Engineer: The target is a putative lumazine-binding protein from Cellvibrionales: MAAQKLQHFSDHLEIQSVLNLYASAIDKRQWSQLEQVFTPDAVANFIGIGQFDGRQAITDLISSVLCQCAATQHLLGNYEIQVNGDEAHTTCYLSAMHAGLGDYEGKTLTVWGEYTDKLVRTPEGWRITHRQLDSIFAQGDIGLNA

The starting binder is an antibody Fv: VH: QVQLQESGPGLVKPSETLSLTCTVSGFTVSLNFLHWVRQAPGKGLEWLGVIFPFGSTYYNTPFTSRLTISVDTSKNQFSLKLSSVTAADTAVYYCARITWTADAHWGQGTLVTVSS VL: EIVLTQSPDFQSVTPKEKVTITCRASQSKGEDLHWYQQKPDQSPKLLIKHASTLVSGIPSRFSGSGSGTDFTLTINSLEAEDAATYYCQQSFSFLSTFGQGTKLEIK

Predicted starting complex, target first:
Amino acid sequence: MAAQKLQHFSDHLEIQSVLNLYASAIDKRQWSQLEQVFTPDAVANFIGIGQFDGRQAITDLISSVLCQCAATQHLLGNYEIQVNGDEAHTTCYLSAMHAGLGDYEGKTLTVWGEYTDKLVRTPEGWRITHRQLDSIFAQGDIGLNA
Amino acid sequence: QVQLQESGPGLVKPSETLSLTCTVSGFTVSLNFLHWVRQAPGKGLEWLGVIFPFGSTYYNTPFTSRLTISVDTSKNQFSLKLSSVTAADTAVYYCARITWTADAHWGQGTLVTVSS
Amino acid sequence: EIVLTQSPDFQSVTPKEKVTITCRASQSKGEDLHWYQQKPDQSPKLLIKHASTLVSGIPSRFSGSGSGTDFTLTINSLEAEDAATYYCQQSFSFLSTFGQGTKLEIK
């Protein structure tokens, strides 16, 4: 009882740390840290853009966008975490600010959205196997499709 | 204005490499998702592959061993090479820019015939 | 690979008729299905994006609907210039595919 409850709280904290690591890693352009976030065969569906199969394709999409930006900040909140043995299901909100470069210096694009994630326990810790991003609203223009 | 234009030889011999260039204006090749699509005479559209901003490439499965998509940022061009061609590779070849929101701009297409 | 199957392959149509073309995906989790028109010797032209969003400059007689695996392009009150081949295209996966096409001819 006590050991199972301790493991449950530990799992919640570790899972939230994985979700936070995603946000900090991409904002700092630390792409290799996504190895601590996603399984190699992870799938991500960015609603309105498409589905990307494999950690490398996910990384290629995200880096292709964020390396066109100045600073970015992906803030997460309102975590809902459900752990069932070695699997987990989560949702959280996203607020992602993207600062413009060059002719768009001083301008921003902000995306508000929700992540829906599935995770598994691996020997190296918890990892995302499936991620869905639903964009709720976006505001601003930094010329990414000019 | 966004414009794309395919260029290259209209005739290629079997077993050789088909090579096409897409010259673009109104955008930079290094900041866009750039596609090649072909259409055999009387047939439908066949997606060949995409090059991502900054150079990662992804190809339709039947073409992974023969297809290369690349960019030349100094000329603002991107290109297609298809090796070991046969008559089945005879087609009109299109280059295209497709945005995150699915807006699309296509070249006019160029016919490449594979024949002896 | 996501396979798109269009129906019909061919249809002979009369001006002012309502025309419906369908596209069925072998798998899908959204609305990332787009419709193109292609006239002879022309490049494809985007009509509808994301299942139902009409592209700017496209006549309002064109509309799209559907989600999941079943999608429809509708032409209300067909005009002679609408004789063309129509393709659905999916971006549910970054490895995109096209349907086989639907050819419309005017009687």
């Amino acid at each position: 009882m006590a050991a199972q409850k301790l493991q449950h709280f530990s799992d919640h904290l570790e899972i939230q740390s994985v979700l936070n690591l995603y946000a900090s890693a991409i904002d700092k352009r630390q792409w290799s840290q996504l190895e601590q976030v996603f399984t190699p065969d992870a799938v991500a569906n960015f609603i309105g853009i498409g589905q990307f199969d494999g950690r490398q394709a996910i990384t290629d999409l995200i880096s292709s966008v964020l390396c066109q930006c100045a600073a970015t900040q992906h803030l997460l909140g309102n975590y809902e975490i459900q752990v069932n043995g070695d699997e987990a299901h989560t949702t959280c909100y996203l607020s992602a600010m993207h600062a413009g470069l060059g002719d768009y210096e001083g301008k921003t694009l902000t995306v508000w959205g929700e992540y829906t994630d599935k995770l598994v326990r691996t020997p190296e810790g918890w990892r995302i196997t499936h991620r869905q991003l639903d964009s709720i609203f976006a505001q601003g223009d930094i010329g990414l499709n000019a | 204005q966004v414009q794309l234009q395919e260029s290259g030889p209209g005739l290629v011999k079997p077993s050789e490499t088909l090579s096409l260039t897409c010259t673009v204006s109104g955008f930079t090749v290094s900041l866009n998702f750039l596609h090649w699509v072909r259409q055999a005479p009387g047939k439908g559209l066949e997606w060949l592959g995409v090059i991502f901003p900054f150079g990662s490439t992804y190809y339709n499965t039947p073409f992974t061993s023969r297809l290369t998509i690349s960019v030349d940022t100094s000329k603002n061009q991107f290109s297609l090479k298809l090796s070991s061609v046969t008559a089945a590779d005879t087609a009109v070849y299109y280059c295209a820019r497709i945005t995150w929101t699915a807006d699309a701009h296509w070249g006019q297409g160029t016919l490449v015939t594979v024949s002896s | 690979e996501i396979v798109l199957t269009q129906s019909p392959d061919f249809q002979s149509v009369t001006p002012k008729e309502k025309v419906t073309i369908t596209c069925r995906a072998s798998q899908s989790k959204g609305e990332d299905l787009h419709w193109y028109q292609q006239k002879p010797d022309q490049s494809p032209k985007l009509l509808i994006k994301h299942a139902s969003t009409l592209v700017s400059g496209i006549p309002s007689r064109f509309s799209g609907s559907g989600s999941g695996t079943d999608f429809t392009l509708t032409i209300n009150s067909l005009e002679a210039e609408d004789a063309a081949t129509y393709y659905c295209q999916q971006s549910f996966s970054f490895l995109s595919t096209f349907g086989q096409g639907t050819k419309l001819e005017i009687k």

Where do they meet?

Analyst: The site spans the target's strand and loop residues from Asn45 to Asp53, a helix from Gln56 to Gln68, and the terminal Asn145 and Ala146. Heavy-chain CDR-H2 lies against the helix, CDR-H3 reaches target Val65 and Asn145, and light-chain CDR-L3 pairs backbone to backbone with target Gln51. Numbering runs sequentially along each chain. Every structure and outcome here is computed, and none is measured.

Engineer: What does light-chain p.Ser93Lys do? The serine only grazes target Gln51.

Analyst: The variant is predicted to bind worse than its parent, the starting design. It has no reliable pose, so its contacts are unknown. Light-chain Phe92 and Phe94 both make backbone hydrogen bonds to target Gln51, and a long, charged residue between them may disturb that pairing.

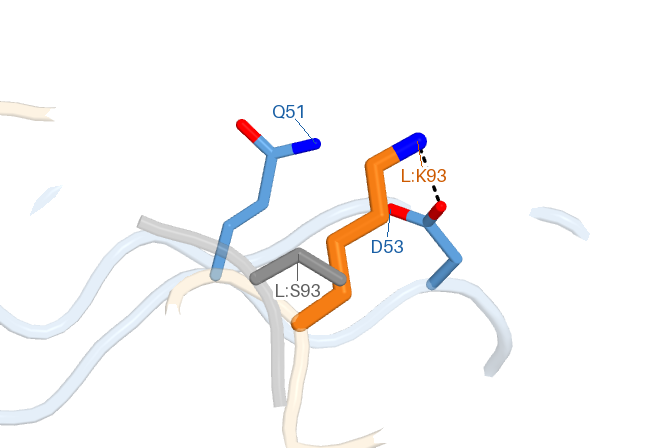
Light-chain p.Ser93Lys beside target Gln51 and Asp53, with the old side chain gray, the new one orange and target residues blue. The close-ups each come from a single predicted structure, whose polar contacts are dashed; the text counts only contacts that most of the models share.

Engineer: And light-chain p.Ser91Tyr, where the serine brushes target Ile49, Gly50 and Gln51?

Analyst: Predicted affinity decreases, and no dependable pose emerges. There may be too little room for an aromatic ring so close to the target strand.

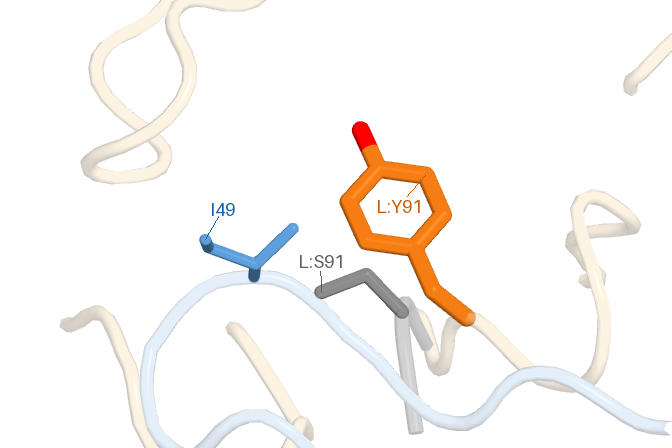
Light-chain p.Ser91Tyr beside target Ile49.

Engineer: How about heavy-chain p.Phe27Asp / light-chain p.Asp32Arg? The phenylalanine just reaches target Ala146, and the aspartate skims target Gly48, Ile49 and Gly50.

Analyst: This is a poorer predicted binder, so the parent stays. The complex cannot be placed with confidence. Losing the phenylalanine could unsettle CDR-H1, or arginine's bulk and reversed charge could suit its position badly, but the pair does not separate these effects.

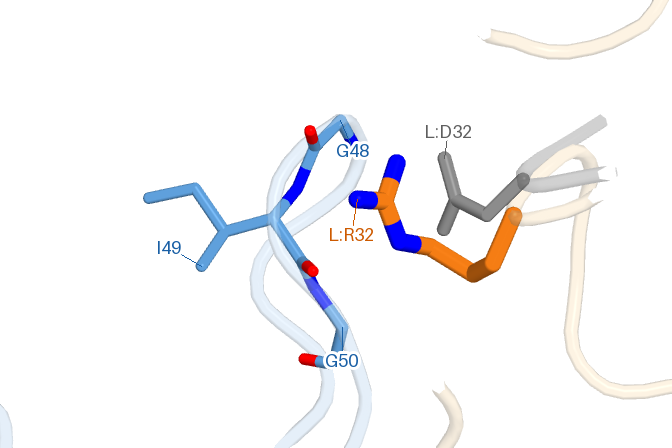
Light-chain p.Asp32Arg, laid onto the parent's pose, with target Gly48, Ile49 and Gly50.

Engineer: Heavy-chain Trp100 rests against target Val65. What happens with p.Trp100Leu?

Analyst: It is predicted to bind far more tightly and becomes the parent. The leucine nestles against target Ile49, Leu61 and Ala146, linking strand, helix and terminus. A smaller, branched hydrophobic side chain probably fits this nonpolar patch better than a broad indole.

Elsewhere, heavy-chain Tyr58 gains packing against target Asp60, while heavy-chain Phe52 loses its contact with the target's own Phe52. Light-chain Phe92 and Phe94 also lose their backbone bonds to target Gln51, so the gain comes despite some losses.

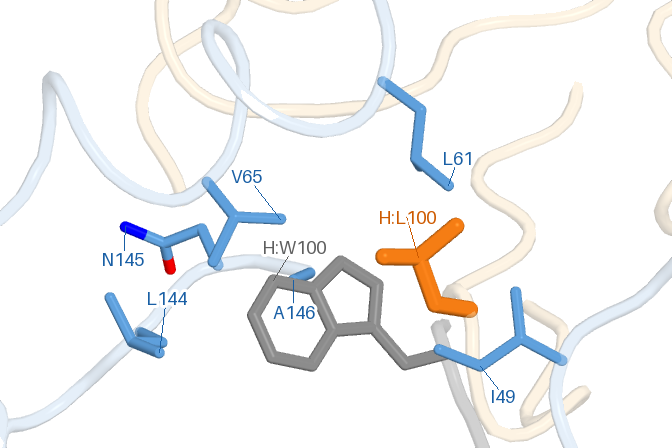
Heavy-chain p.Trp100Leu among target Ile49, Leu61, Val65 and Ala146.

Engineer: What about heavy-chain p.Tyr58Pro / light-chain p.Asp32Ser? The tyrosine lies against target Ala57 and Asp60 and hydrogen-bonds to the latter, while the light-chain aspartate now leans on target Gly50.

Analyst: Predicted affinity decreases sharply. Proline makes no lasting target contact, and serine only brushes target Gly50 and Gln51. Losing the tyrosine's ring and hydroxyl is a plausible cause, and proline may also distort the backbone, though the serine could contribute.

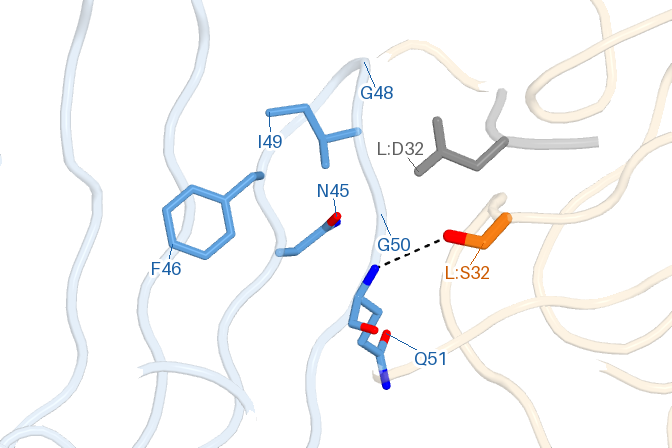
Light-chain p.Asp32Ser near target Gly48, Ile49, Gly50 and Gln51.

Engineer: And heavy-chain p.Tyr58Lys alone, replacing that same partner of target Ala57 and Asp60?

Analyst: It is predicted to bind far worse, with no trustworthy pose, and the parent keeps its tyrosine. Lysine could in principle pair with target Asp60, but charge apparently cannot substitute for a flat ring carrying a hydrogen-bonding hydroxyl. This single replacement shows that the position matters in its own right.

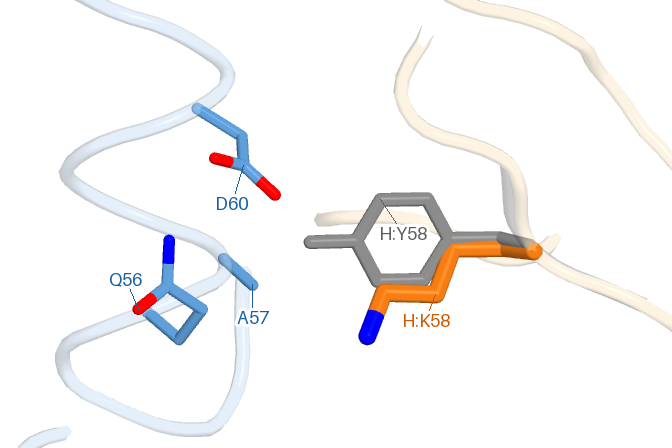
Heavy-chain p.Tyr58Lys, laid onto the parent's pose, with target Gln56, Ala57 and Asp60.

Engineer: Take heavy-chain p.Leu100Glu / light-chain p.Asp32Glu. The leucine contacts target Ile49, Leu61 and Ala146, and the aspartate contacts target Gly50.

Analyst: That variant is a much poorer predicted binder and is dropped. Its pose is too uncertain to read. Burying a carboxylate in the leucine's nonpolar patch would probably be costly, although this pair alone cannot assign the blame.

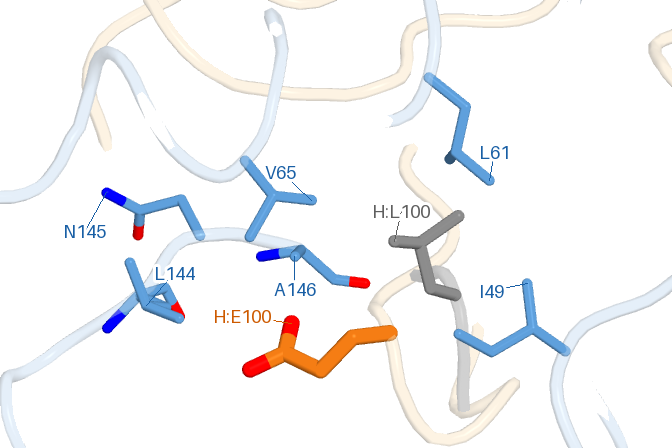
Heavy-chain p.Leu100Glu, laid onto the parent's pose, with target Ile49, Leu61, Val65 and Ala146.

Engineer: What comes of light-chain p.Gly30Gln / p.Asp32Glu? The glycine has no consistent target contact, and the aspartate still sits against target Gly50.

Analyst: Predicted affinity increases, and both replacements enter the parent. Light-chain Gln30 hydrogen-bonds to target Asn45 and rests on target Ile47. Light-chain Glu32 lies against target Gly48 and hydrogen-bonds to its backbone. Heavy-chain Phe52 also regains its contact with target Phe52.

The longer polar side chains seem to reach groups that the shorter residues miss, but neither earns the credit alone. Since light-chain Glu32 is accommodated here, heavy-chain Glu100 looks the likelier cause of the previous loss.

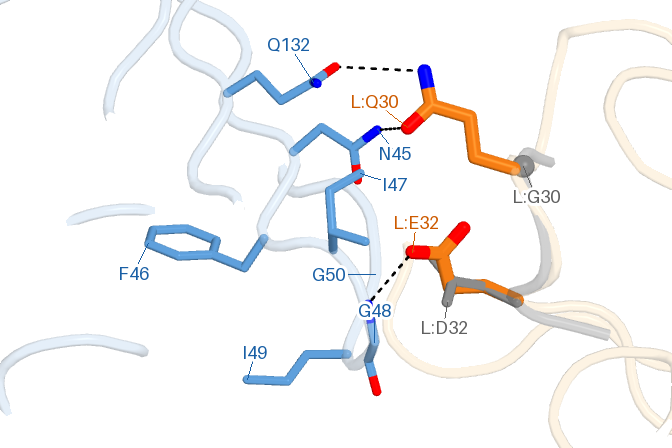
Light-chain p.Gly30Gln / p.Asp32Glu with target Asn45, Ile47, Gly48 and Gly50.

Engineer: How does heavy-chain p.Phe54Asn / p.Thr101Arg fare? The phenylalanine covers target Ser64, Cys67 and Gln68, and the threonine lightly touches target Gly48 and Ala146.

Analyst: It is predicted to bind better, and both replacements are carried forward. Heavy-chain Asn54 hydrogen-bonds to target Asp60, Ser63 and Ser64, with a backbone bond to Ser64 as well. Heavy-chain Arg101 merely grazes target Ala146. Heavy-chain Leu31 gains a backbone bond to target Asn145, while heavy-chain Pro53 loses one to target Ser64.

An amide that both donates and accepts hydrogen bonds plausibly suits this polar stretch of helix better than a phenyl ring. The contacts point toward the asparagine, but no variant isolates it.

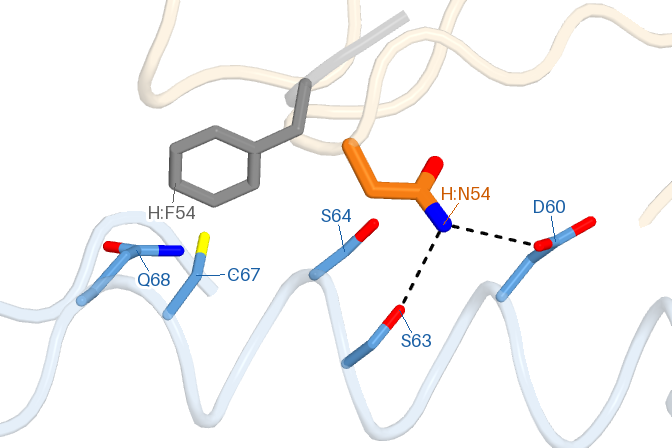
Heavy-chain p.Phe54Asn with target Asp60, Ser63, Ser64, Cys67 and Gln68.

Engineer: And heavy-chain p.Phe52Asp / p.Thr99Met? The ring presses on target Phe52, Asp60 and Leu61, while the threonine hardly reaches target Ala146.

Analyst: This variant is predicted to bind far more weakly and yields no convincing pose. Aspartate would remove hydrophobic packing and put a negative charge near target Asp60. That is a reasonable explanation, though crowding by the methionine cannot be excluded.

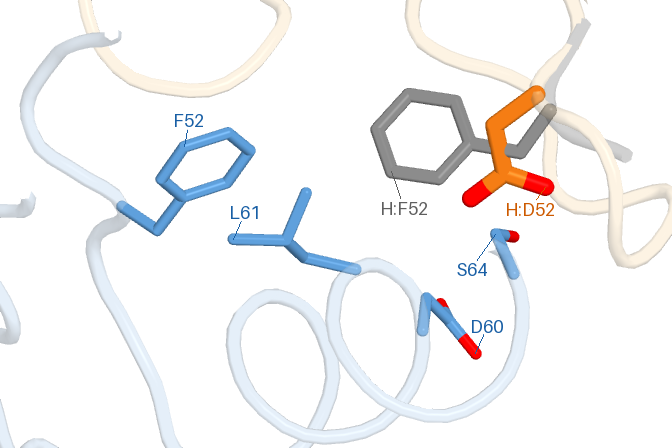
Heavy-chain p.Phe52Asp, laid onto the parent's pose, with target Phe52, Asp60, Leu61 and Ser64.

Engineer: Heavy-chain Ser30 has no stable contact with the target. What does p.Ser30Gly do?

Analyst: Predicted affinity is essentially unchanged, and the parent stays. Glycine makes no stable contact either, so the side chain probably contributes little here.

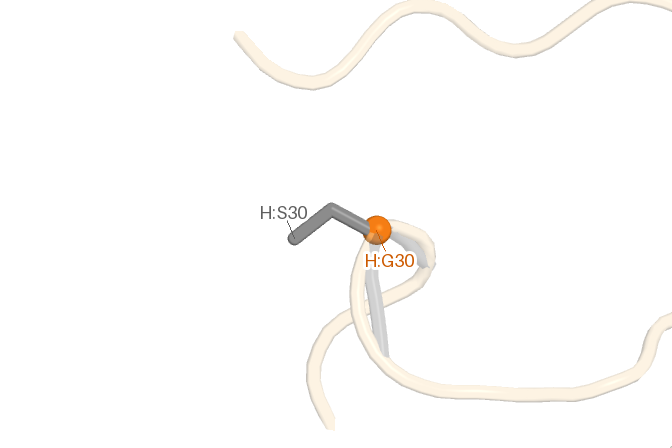
Heavy-chain p.Ser30Gly, with no target residue close enough to draw.

Engineer: What about heavy-chain p.Leu31Ser / p.Asn32Gln? The leucine's backbone bonds to target Asn145, and the asparagine sits against that same residue.

Analyst: It is predicted to bind about as well as the parent and is not adopted. Heavy-chain Ser31 makes a backbone bond to target Gln68 instead, and heavy-chain Gln32 only skims target Asn145. Heavy-chain Phe33 and Thr99 pick up packing against target Leu61 and Asn145, respectively. The gains and losses may roughly cancel.

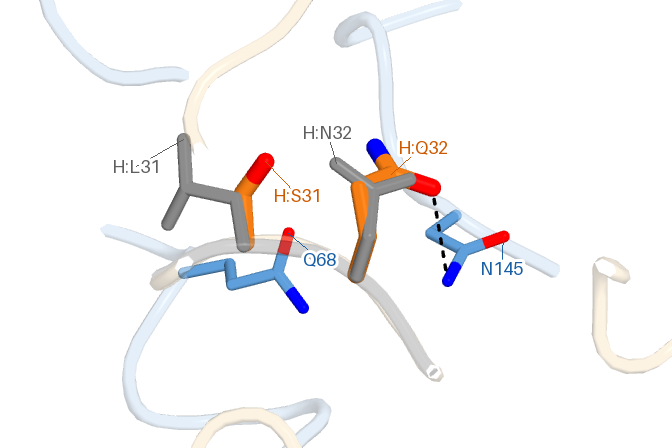
Heavy-chain p.Leu31Ser / p.Asn32Gln with target Gln68 and Asn145.

Engineer: And heavy-chain p.Ala102Phe, where the alanine does not steadily engage the target?

Analyst: Predicted binding is much the same, so alanine stays. The ring finds no regular partner, which may explain why the added bulk brings nothing. Light-chain His50 loses its hydrogen bond to the backbone of target Gly48, without an evident cost.

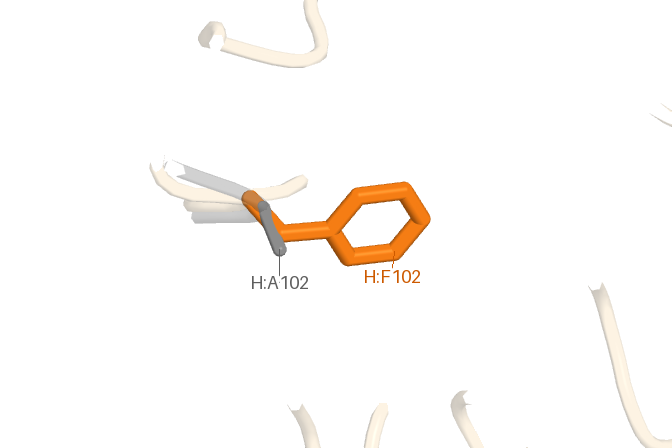
Heavy-chain p.Ala102Phe, with no target residue near enough to show.

Engineer: What happens with heavy-chain p.Leu31Asp / p.Phe52Tyr? The leucine has its backbone bond to target Asn145, and the phenylalanine meets target Phe52, Asp60 and Leu61.

Analyst: Predicted affinity holds about level, and the parent is retained. Heavy-chain Asp31 brushes target Gln68 and Asn145, while heavy-chain Tyr52 lies on target Asp60, Leu61 and Ser64. Heavy-chain Ser56 loses its hydrogen bond to target Asp60. Set beside the variant carrying heavy-chain Asp52, this suggests that position 52 prefers an aromatic ring, though both variants include a second replacement.

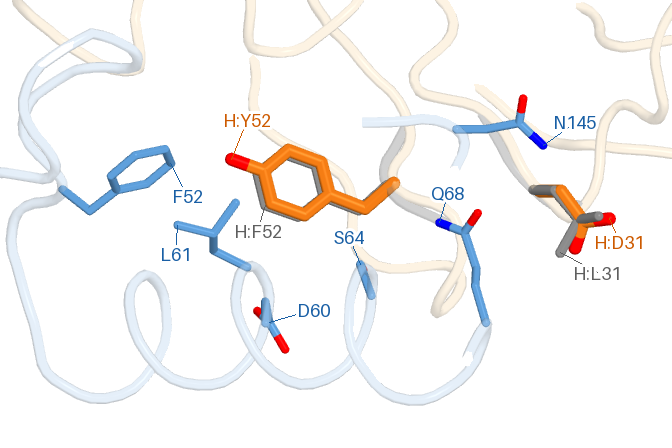
Heavy-chain p.Leu31Asp / p.Phe52Tyr with target Phe52, Asp60, Leu61, Ser64, Gln68 and Asn145.

Engineer: Which design ranks highest overall?

Analyst: The one combining heavy-chain p.Phe54Asn / p.Trp100Leu / p.Thr101Arg with light-chain p.Gly30Gln / p.Asp32Glu: VH: QVQLQESGPGLVKPSETLSLTCTVSGFTVSLNFLHWVRQAPGKGLEWLGVIFPNGSTYYNTPFTSRLTISVDTSKNQFSLKLSSVTAADTAVYYCARITLRADAHWGQGTLVTVSS VL: EIVLTQSPDFQSVTPKEKVTITCRASQSKQEELHWYQQKPDQSPKLLIKHASTLVSGIPSRFSGSGSGTDFTLTINSLEAEDAATYYCQQSFSFLSTFGQGTKLEIK

It is predicted to bind far better than the start, with a confidently modelled interface. In this model, light-chain Phe92 and Phe94 again make their backbone bonds to target Gln51. Light-chain Gln30 keeps its packing against target Ile47, though its bond to target Asn45 is absent.

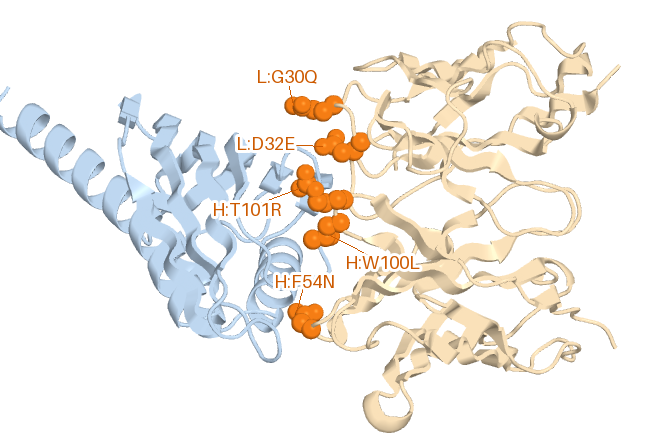
The whole final complex, with the target pale blue, the binder pale orange and side chains that differ from the start as orange spheres.

Engineer: So what does this target want from a binder?

Analyst: The predictions favor a moderately sized hydrophobic residue, leucine, at heavy-chain 100 against target Ile49, Leu61 and Ala146, and tyrosine at heavy-chain 58 against target Ala57 and Asp60. Single replacements support both.

On the less direct evidence of paired replacements, they favor an aromatic ring at heavy-chain 52 over target Leu61, and a small amide at heavy-chain 54 facing target Asp60, Ser63 and Ser64. They also favor glutamine and glutamate at light-chain 30 and 32, reaching target Ile47 and Gly48. Light-chain 91 and 93 fare best as serines, beside the backbone pairing with target Gln51.

The predictions argue against bulky residues at those serines and against removing the ring of heavy-chain Tyr58. Acidic residues at heavy-chain 52 or 100 probably deserve avoiding too. The replacements tried at heavy-chain 30, 31, 32 and 102 appear tolerated but offer no clear gain in predicted affinity.